The target is the GGDEF domain of the probable diguanylate cyclase DgcF from Escherichia coli O157:H7: QHLTVMLLDIDYFKSINDNYGHECGDKVLSVFARHIQKIVGDKGLVARMGGEEFAVAVPSVNPVDGLLMAEKIRKGVELQPFTWQQKTLYLTVSIGVGSGRASYRTLTDDFNKLMVEADTCLYRSKKDGRNRTSTMRY

The starting design is a minibinder of 78 residues: SLDEFKNLDLINMTDKELEDLHKRLKKEEERLLKFTDEESKDELFFVKLMILIVEKQMERDKKEREENGGKPKTDRRN

A model of the two together, with the target as the first chain:
């Protein structure tokens, strides 16, 4: 069975807090979470891993469809301006994707391997200029 | 039915809600282990994955609470 995991990190989130305050940053996090959840739907699970980092796990999704879902999330963020106190903010997200086969019998190990893959790819997305999705296969 | 576990807003659940969800998921895991058809195996995979994610969320919330001076997670703003 296929499993796709994604790690997502809001680009320049510290600057949002610095320029607009932590209340604005908290609202950005809430809007991001809702956006991700809307796209993932009932196909998978969304969790927050830290300050501005989110995780998505989608069972039964092959690597191609996993990448398409990640790109849908990324493009949706890029194309939807965020409004704070009548100001318009343009946000982007960097995404790393890990995909592979997993079994209910070995799921913890399978998941952890894919999370490491996603984390490596997220680092690459940030290093390569942010606002992009990276996978080991592409 | 797995419908009750879909589209959950895990990020905004309280510690109590996550604990209750974890218990319900463990019960569903136990139930599904009794069956061997392919649909039950697919459902078991999803339930096990959800347990893993809920456990990571609970662990992240515990670590965040320790950094926040022992205050429990409140709604989305903690």
């Amino acid at each position: 069975q296929h499993l796709t995991v994604m790690l997502l990190d809001i680009d320049y989130f510290k600057s949002i807090n610095d320029n607009y305050g932590h209340e604005c940053g908290d609202k950005v996090l809430s809007v991001f979470a809702r956006h991700i959840q809307k796209i993932v739907g009932d196909k998978g699970l969304v969790a927050r891993m830290g300050g501005e980092e989110f995780a998505v796990a989608v069972p039964s999704v092959n690597p191609v469809d996993g990448l398409l879902m990640a790109e849908k999330i990324r493009k949706g963020v890029e194309l939807q301006p965020f409004t704070w106190q009548q100001k318009t903010l343009y946000l982007t997200v960097s995404i790393g994707v890990g995909s592979g086969r997993a079994s209910y019998r070995t799921l913890t190990d399978d998941f952890n391997k894919l999370m490491v893959e996603a984390d490596t790819c997220l680092y690459r997305s940030k290093k390569d200029g942010r606002n992009r999705t990276s996978t080991m296969r592409y | 039915s797995l419908d009750e576990f879909k589209n959950l807003d895990l990020i905004n659940m309280t510690d109590k809600e996550l604990e209750d969800l974890h218990k319900r998921l463990k019960k569903e895991e136990e139930r599904l282990l009794k069956f061997t058809d392919e649909e039950s195996k697919d459902e078991l995979f999803f339930v096990k994955l959800m347990i893993l994610i809920v456990e990571k969320q609970m662990e992240r919330d515990k670590k965040e609470r320790e950094e926040n001076g022992g205050k429990p997670k409140t709604d989305r703003r903690n």

The binder's second helix lies across a hydrophobic surface formed by the target's strand residues L3, L45, A57 and P59 and helix residues L107 and F111. Target Y104 lies toward one end of this site, and R48 and M49 toward the other. The structures and binding effects described here are plausible, but all are computed predictions, not measurements.

## Step 1: F45R

Q: How does the F45R variant bind the target compared with the starting design?

A: It is predicted to bind far more weakly. Binder F45, in the second helix, nestles among target Q1, P59, A102, S103, Y104 and L107. Arginine keeps only the contact with Q1, probably because a flexible, charged side chain is a poor substitute for a broad nonpolar ring. F45 stays.

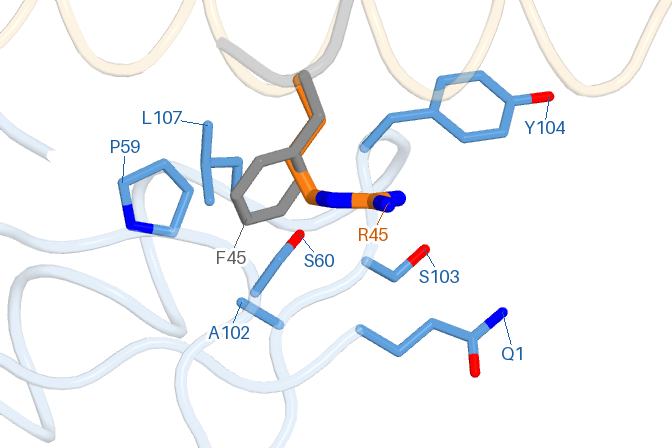
F45R, with the old side chain in gray, the new in orange, and target residues including Q1, P59, Y104 and L107 in blue. These views use one predicted model apiece and draw its polar contacts as dashes; the description keeps to bonds found in a majority of the models.

## Step 2: K6N

Q: Following K6N, how does the binder compare with the starting design?

A: Its predicted binding is comparable. Binder K6, in a loop, only grazes target D42, and asparagine makes no lasting contact, so there seems little to lose. The mutation is not kept.

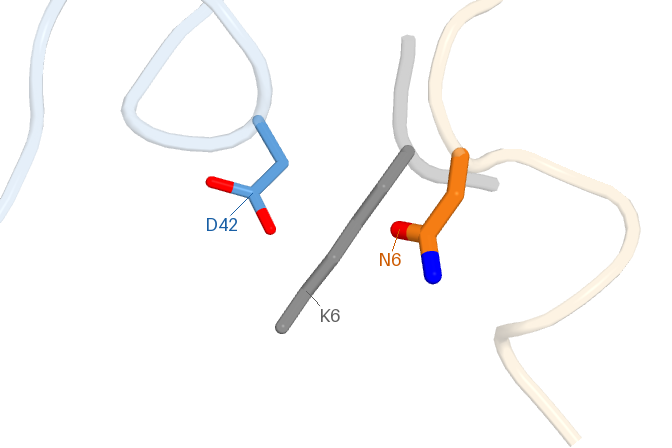
K6N beside target D42.

## Step 3: M50W

Q: Does the M50W variant bind more tightly or more loosely than the starting design?

A: Neither; it is expected to bind about as well. Binder M50, in the second helix, rests against target L45. Tryptophan keeps that contact and reaches target G44, but the extra bulk brings no evident benefit. M50 stays.

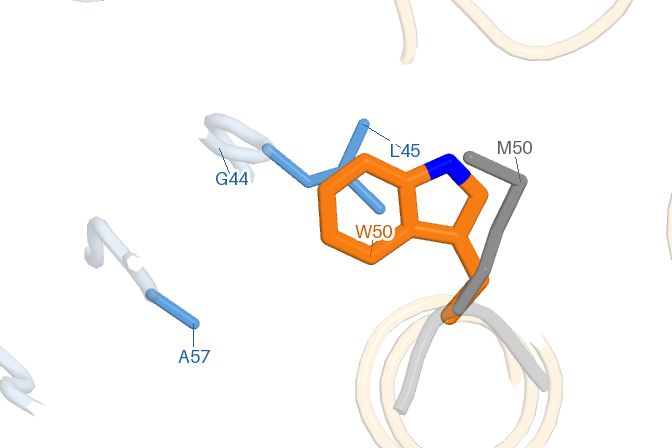
M50W with target G44, L45 and A57.

## Step 4: N7L and L52H

Q: Could N7L with L52H give the binder a tighter hold?

A: No, the predicted hold is far looser. Binder N7, in a short strand, only brushes target Q37, G41 and D42, while L52, in the second helix, lies against target T108 and F111. The variant cannot be placed reliably on the target, so its contacts are unknown. A polar histidine may suit F111 poorly, but either mutation could contribute. Both are dropped.

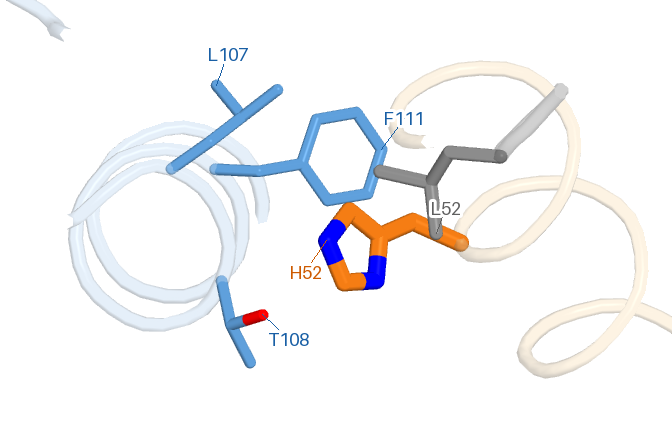
L52H with target L107, T108 and F111.

## Step 5: L10M and L49G

Q: How does the variant with L10M and L49G bind compared with the starting design?

A: It is predicted to bind more weakly. Binder L49 reaches from the second helix to target L3, L45, A57, P59 and F111, whereas glycine only skims L45 and F111. The binder shifts, and its loop residue M10 gains a backbone hydrogen bond with target R48 and contact with M49. These gains probably cannot offset a glycine that leaves a hydrophobic gap and tends to destabilize helices. Neither mutation is kept.

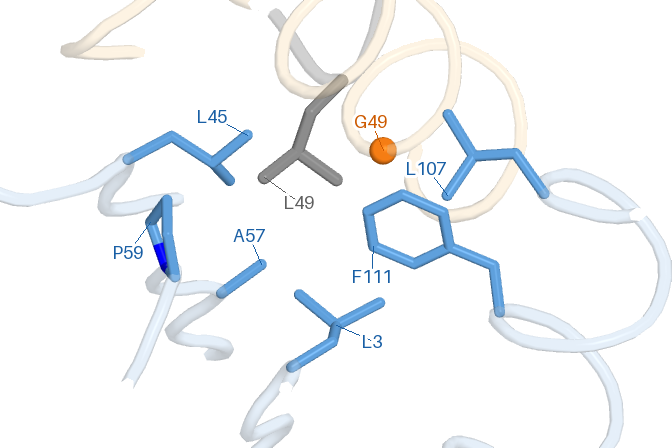
L49G with target L3, L45, A57, P59 and F111.

## Step 6: L49I

Q: Following L49I, how does the binder compare with the starting design?

A: It is predicted to bind better. Isoleucine keeps target L3 and P59 and trades L45, A57 and F111 for L107. In the binder's first helix, E29 now hydrogen-bonds to target Y104 and L33 leans on it, while binder F45 loses touch with it. The branched side chain may seat the helices more favorably while staying hydrophobic. This becomes the best design so far.

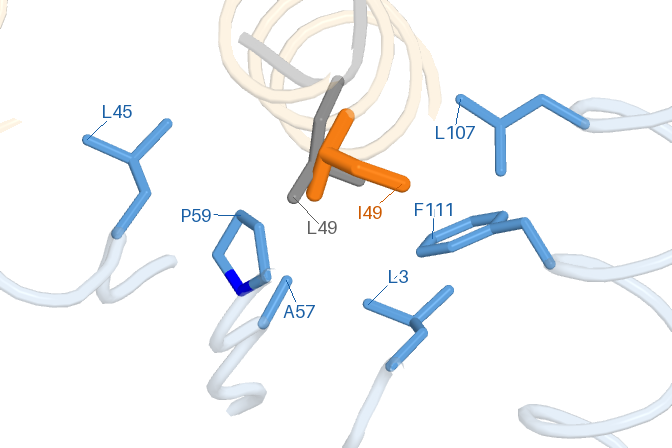
L49I with target L3, L45, P59, L107 and F111.

## Step 7: L52F

Q: Would you expect L52F to bind more tightly or more loosely than the best design so far?

A: Far more loosely, by prediction. Binder L52 fits against target L107, T108 and F111, and with phenylalanine no dependable arrangement of the complex emerges. As the histidine variant fares similarly, this spot may have trouble accepting a rigid ring, even a nonpolar one. L52 stays.

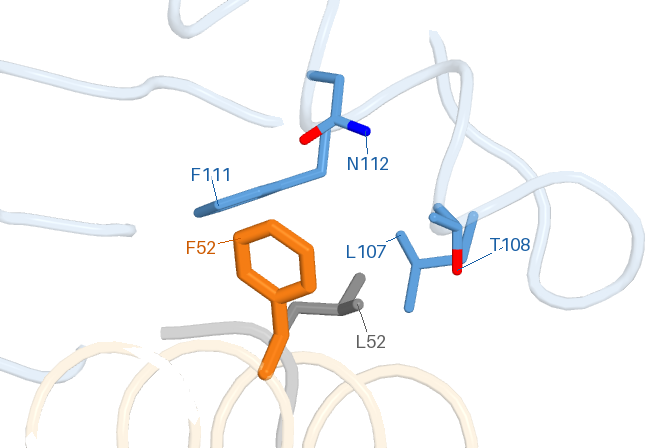
L52F with target L107, T108, F111 and N112.

## Step 8: F46W and K56S

Q: Could F46W with K56S tighten the binder's hold?

A: No, the modelled hold stays similar. Both positions are in the second helix. Binder F46 touches target P59, and tryptophan extends to K43 and G44 too. Binder K56 touches target M49 and F111, and serine keeps only M49. Gain and loss may cancel, or both may be unimportant. Neither mutation is kept.

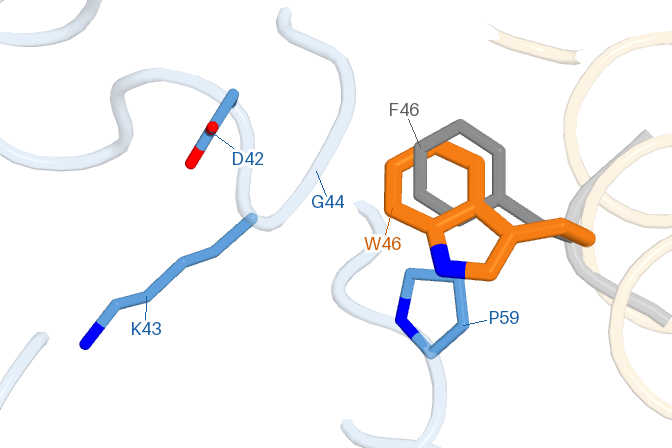
F46W with target D42, K43, G44 and P59.

## Step 9: I11Y and I53V

Q: How does the variant with I11Y and I53V bind compared with the best design so far?

A: It is predicted to bind far more tightly. Binder I11, in a loop, contacts target A33, A47, R48 and F54. Tyrosine instead lies along R48, M49, G50 and G51 and makes a backbone hydrogen bond with R48. In the second helix, the smaller V53 keeps target L45 and F111 and exchanges A47 and A55 for M49.

The binder shifts, and its K6 gains hydrogen bonds to the backbones of target D42 and V46. A flat ring may suit the exposed backbone of the glycines, and valine may let the helix settle, but their effects cannot be separated. Both are carried forward.

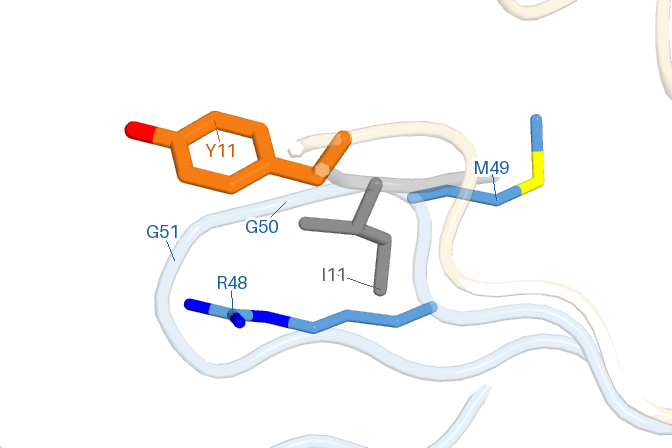
I11Y with target R48, M49, G50 and G51, the old binder overlaid on the new pose.

## Step 10: I49K and R60W

Q: Following I49K and R60W, how does the binder compare with the best design so far?

A: Its computed binding is far worse. Of binder I49's partners, target L3, P59 and L107, lysine keeps only L3. Farther along the helix, binder R60 touches target M49 and forms a salt bridge with target E53, whereas tryptophan scarcely reaches E53. A charge in a hydrophobic patch and a lost ion pair could each be costly. Both mutations are dropped.

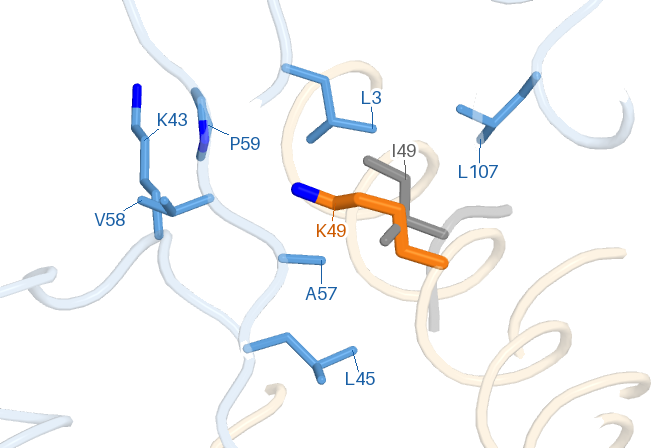
I49K with target L3, L45, P59 and L107.

## Step 11: F46L

Q: Does F46L bind more tightly or more loosely than the best design so far?

A: Neither; it is predicted to bind about as well. Binder F46 now touches target G44, L45 and P59, and leucine retains G44 and P59. An aromatic ring appears unnecessary here, though replacing it gains nothing. F46 stays.

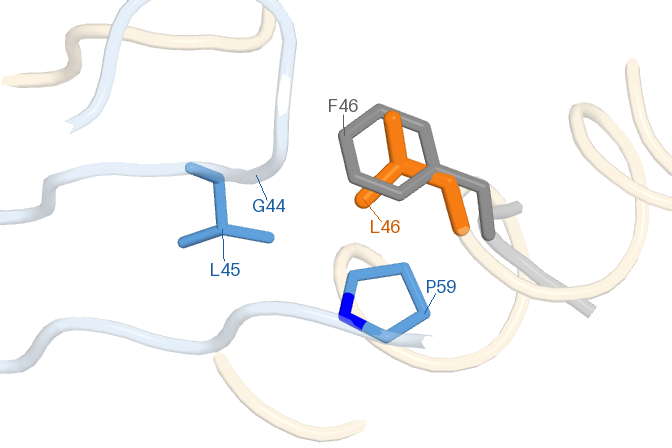
F46L with target G44, L45 and P59.

## Step 12: K6R and M50V

Q: Could K6R with M50V give the binder a tighter hold?

A: Yes, a tighter hold is predicted. Binder R6 keeps lysine's hydrogen bonds to the backbones of target D42 and V46, and also lies against the acidic D42. Binder V50 largely withdraws from target L45, which binder L8 now contacts. Arginine may fit D42 better, or valine may make room for L8, but neither is tested alone. Both join the best design so far.

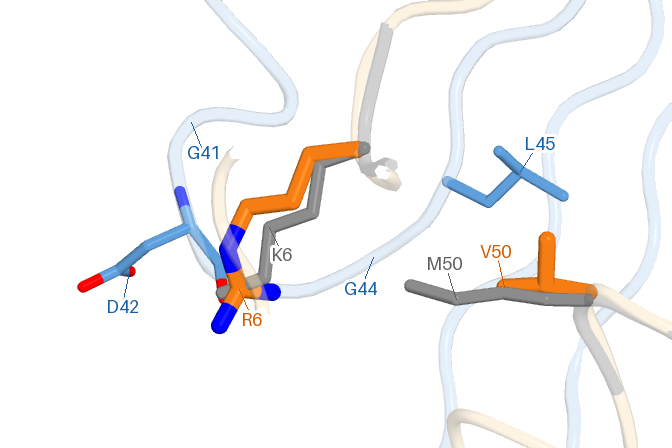
K6R and M50V with target G41, D42, G44 and L45.

## Step 13: N12S

Q: How does the N12S variant bind compared with the best design so far?

A: It is expected to bind much the same. Binder N12, in a loop, hardly meets target R48, while serine hydrogen-bonds to it. The binder's terminal N78 also gains contacts with target H22, D26 and L29. These additions do not explain the unchanged result, though exposed hydrogen bonds often add little because water competes for them. N12 stays.

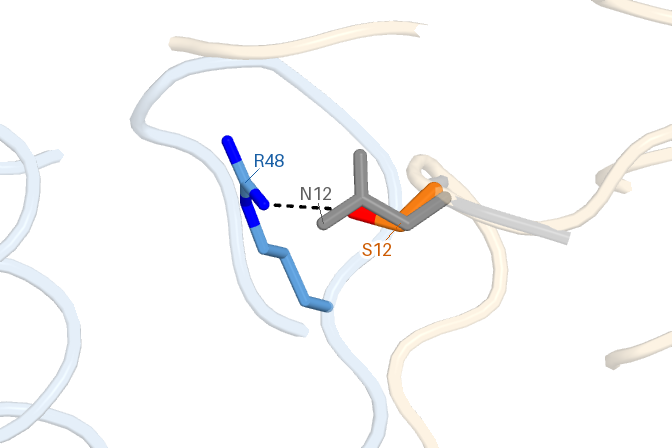
N12S beside target R48.

## Step 14: L8V and F46V

Q: Following L8V and F46V, how does the binder compare with the best design so far?

A: It is predicted to bind worse. Binder L8, in the short strand, forms backbone hydrogen bonds with target V46 and R48 and touches L45. Valine keeps the bonds but contacts A47 instead. Binder V46 loses phenylalanine's contacts with target G44 and L45 and only grazes P59. Poorer coverage of L45 is a plausible cause, even though binder V50 now reaches it. Neither mutation is kept.

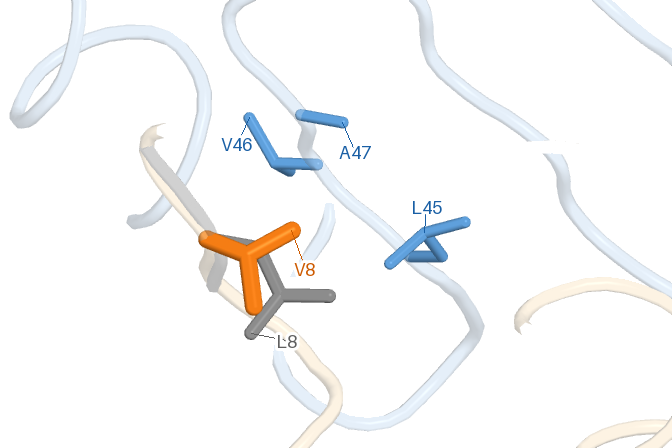
L8V with target L45, V46 and A47.

## Step 15: L8W

Q: Would you expect L8W to bind more tightly or more loosely than the best design so far?

A: More loosely, according to the prediction. Like valine, tryptophan preserves the backbone bonds to target V46 and R48 but loses L45. With both a smaller and a larger side chain missing that contact, leucine's shape seems to matter. L8 stays.

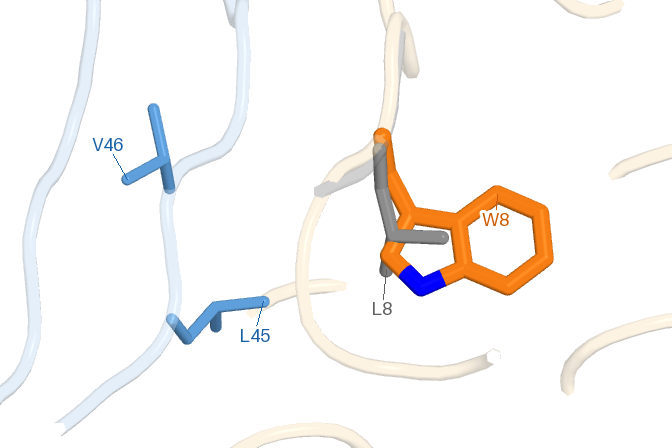
L8W with target L45 and V46.

## Step 16: R6A and Q57L

Q: Could R6A with Q57L tighten the binder's hold?

A: No, the computed hold is far looser. Binder A6 keeps the backbone bond with target V46 but loses arginine's hydrogen bond and contact with D42. In the second helix, leucine still touches target M49 but cannot replace Q57's hydrogen bond to its backbone, although binder R60 now supplies one. Binder I49 also loses target L3. Since K6N changes little in an earlier setting, position 6 alone may not account for the drop. Both mutations are discarded.

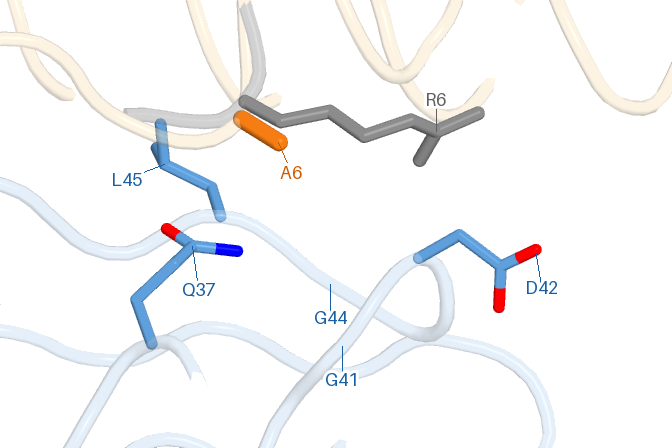
R6A with target Q37, G41, D42, G44 and L45.

## What the target wants

The best design overall carries K6R, I11Y, L49I, M50V and I53V, and is predicted to bind far better than the start: SLDEFRNLDLYNMTDKELEDLHKRLKKEEERLLKFTDEESKDELFFVKIVILVVEKQMERDKKEREENGGKPKTDRRN

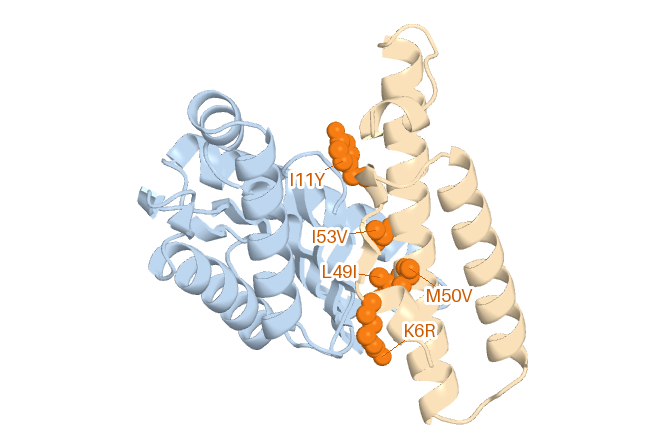
The final complex, with the target in pale blue, the binder in pale orange and the side chains that differ from the start as orange spheres.

The predictions favor a helix with a closely fitted hydrophobic face: phenylalanine at binder position 45 near target P59 and Y104, isoleucine at 49 against L3 and P59, and leucine at 52 against L107 and F111. Polar side chains border it, with binder E29 bonding to target Y104, Q57 to the backbone of target M49, and R60 to target E53.

They also favor a short binder strand paired with the backbone of target V46 and R48, with leucine at 8 covering target L45. Binder Y11 with V53, and R6 with V50, are supported as pairs. Binder positions 12, 46 and 50 tolerate some variety.

The predictions argue against arginine at binder position 45, a ring at 52 and tryptophan at 8. Less directly, paired mutations warn against glycine or lysine at 49, shrinking 8 and 46 together, and removing the polar side chains at 57, 60 and, in the final design, 6.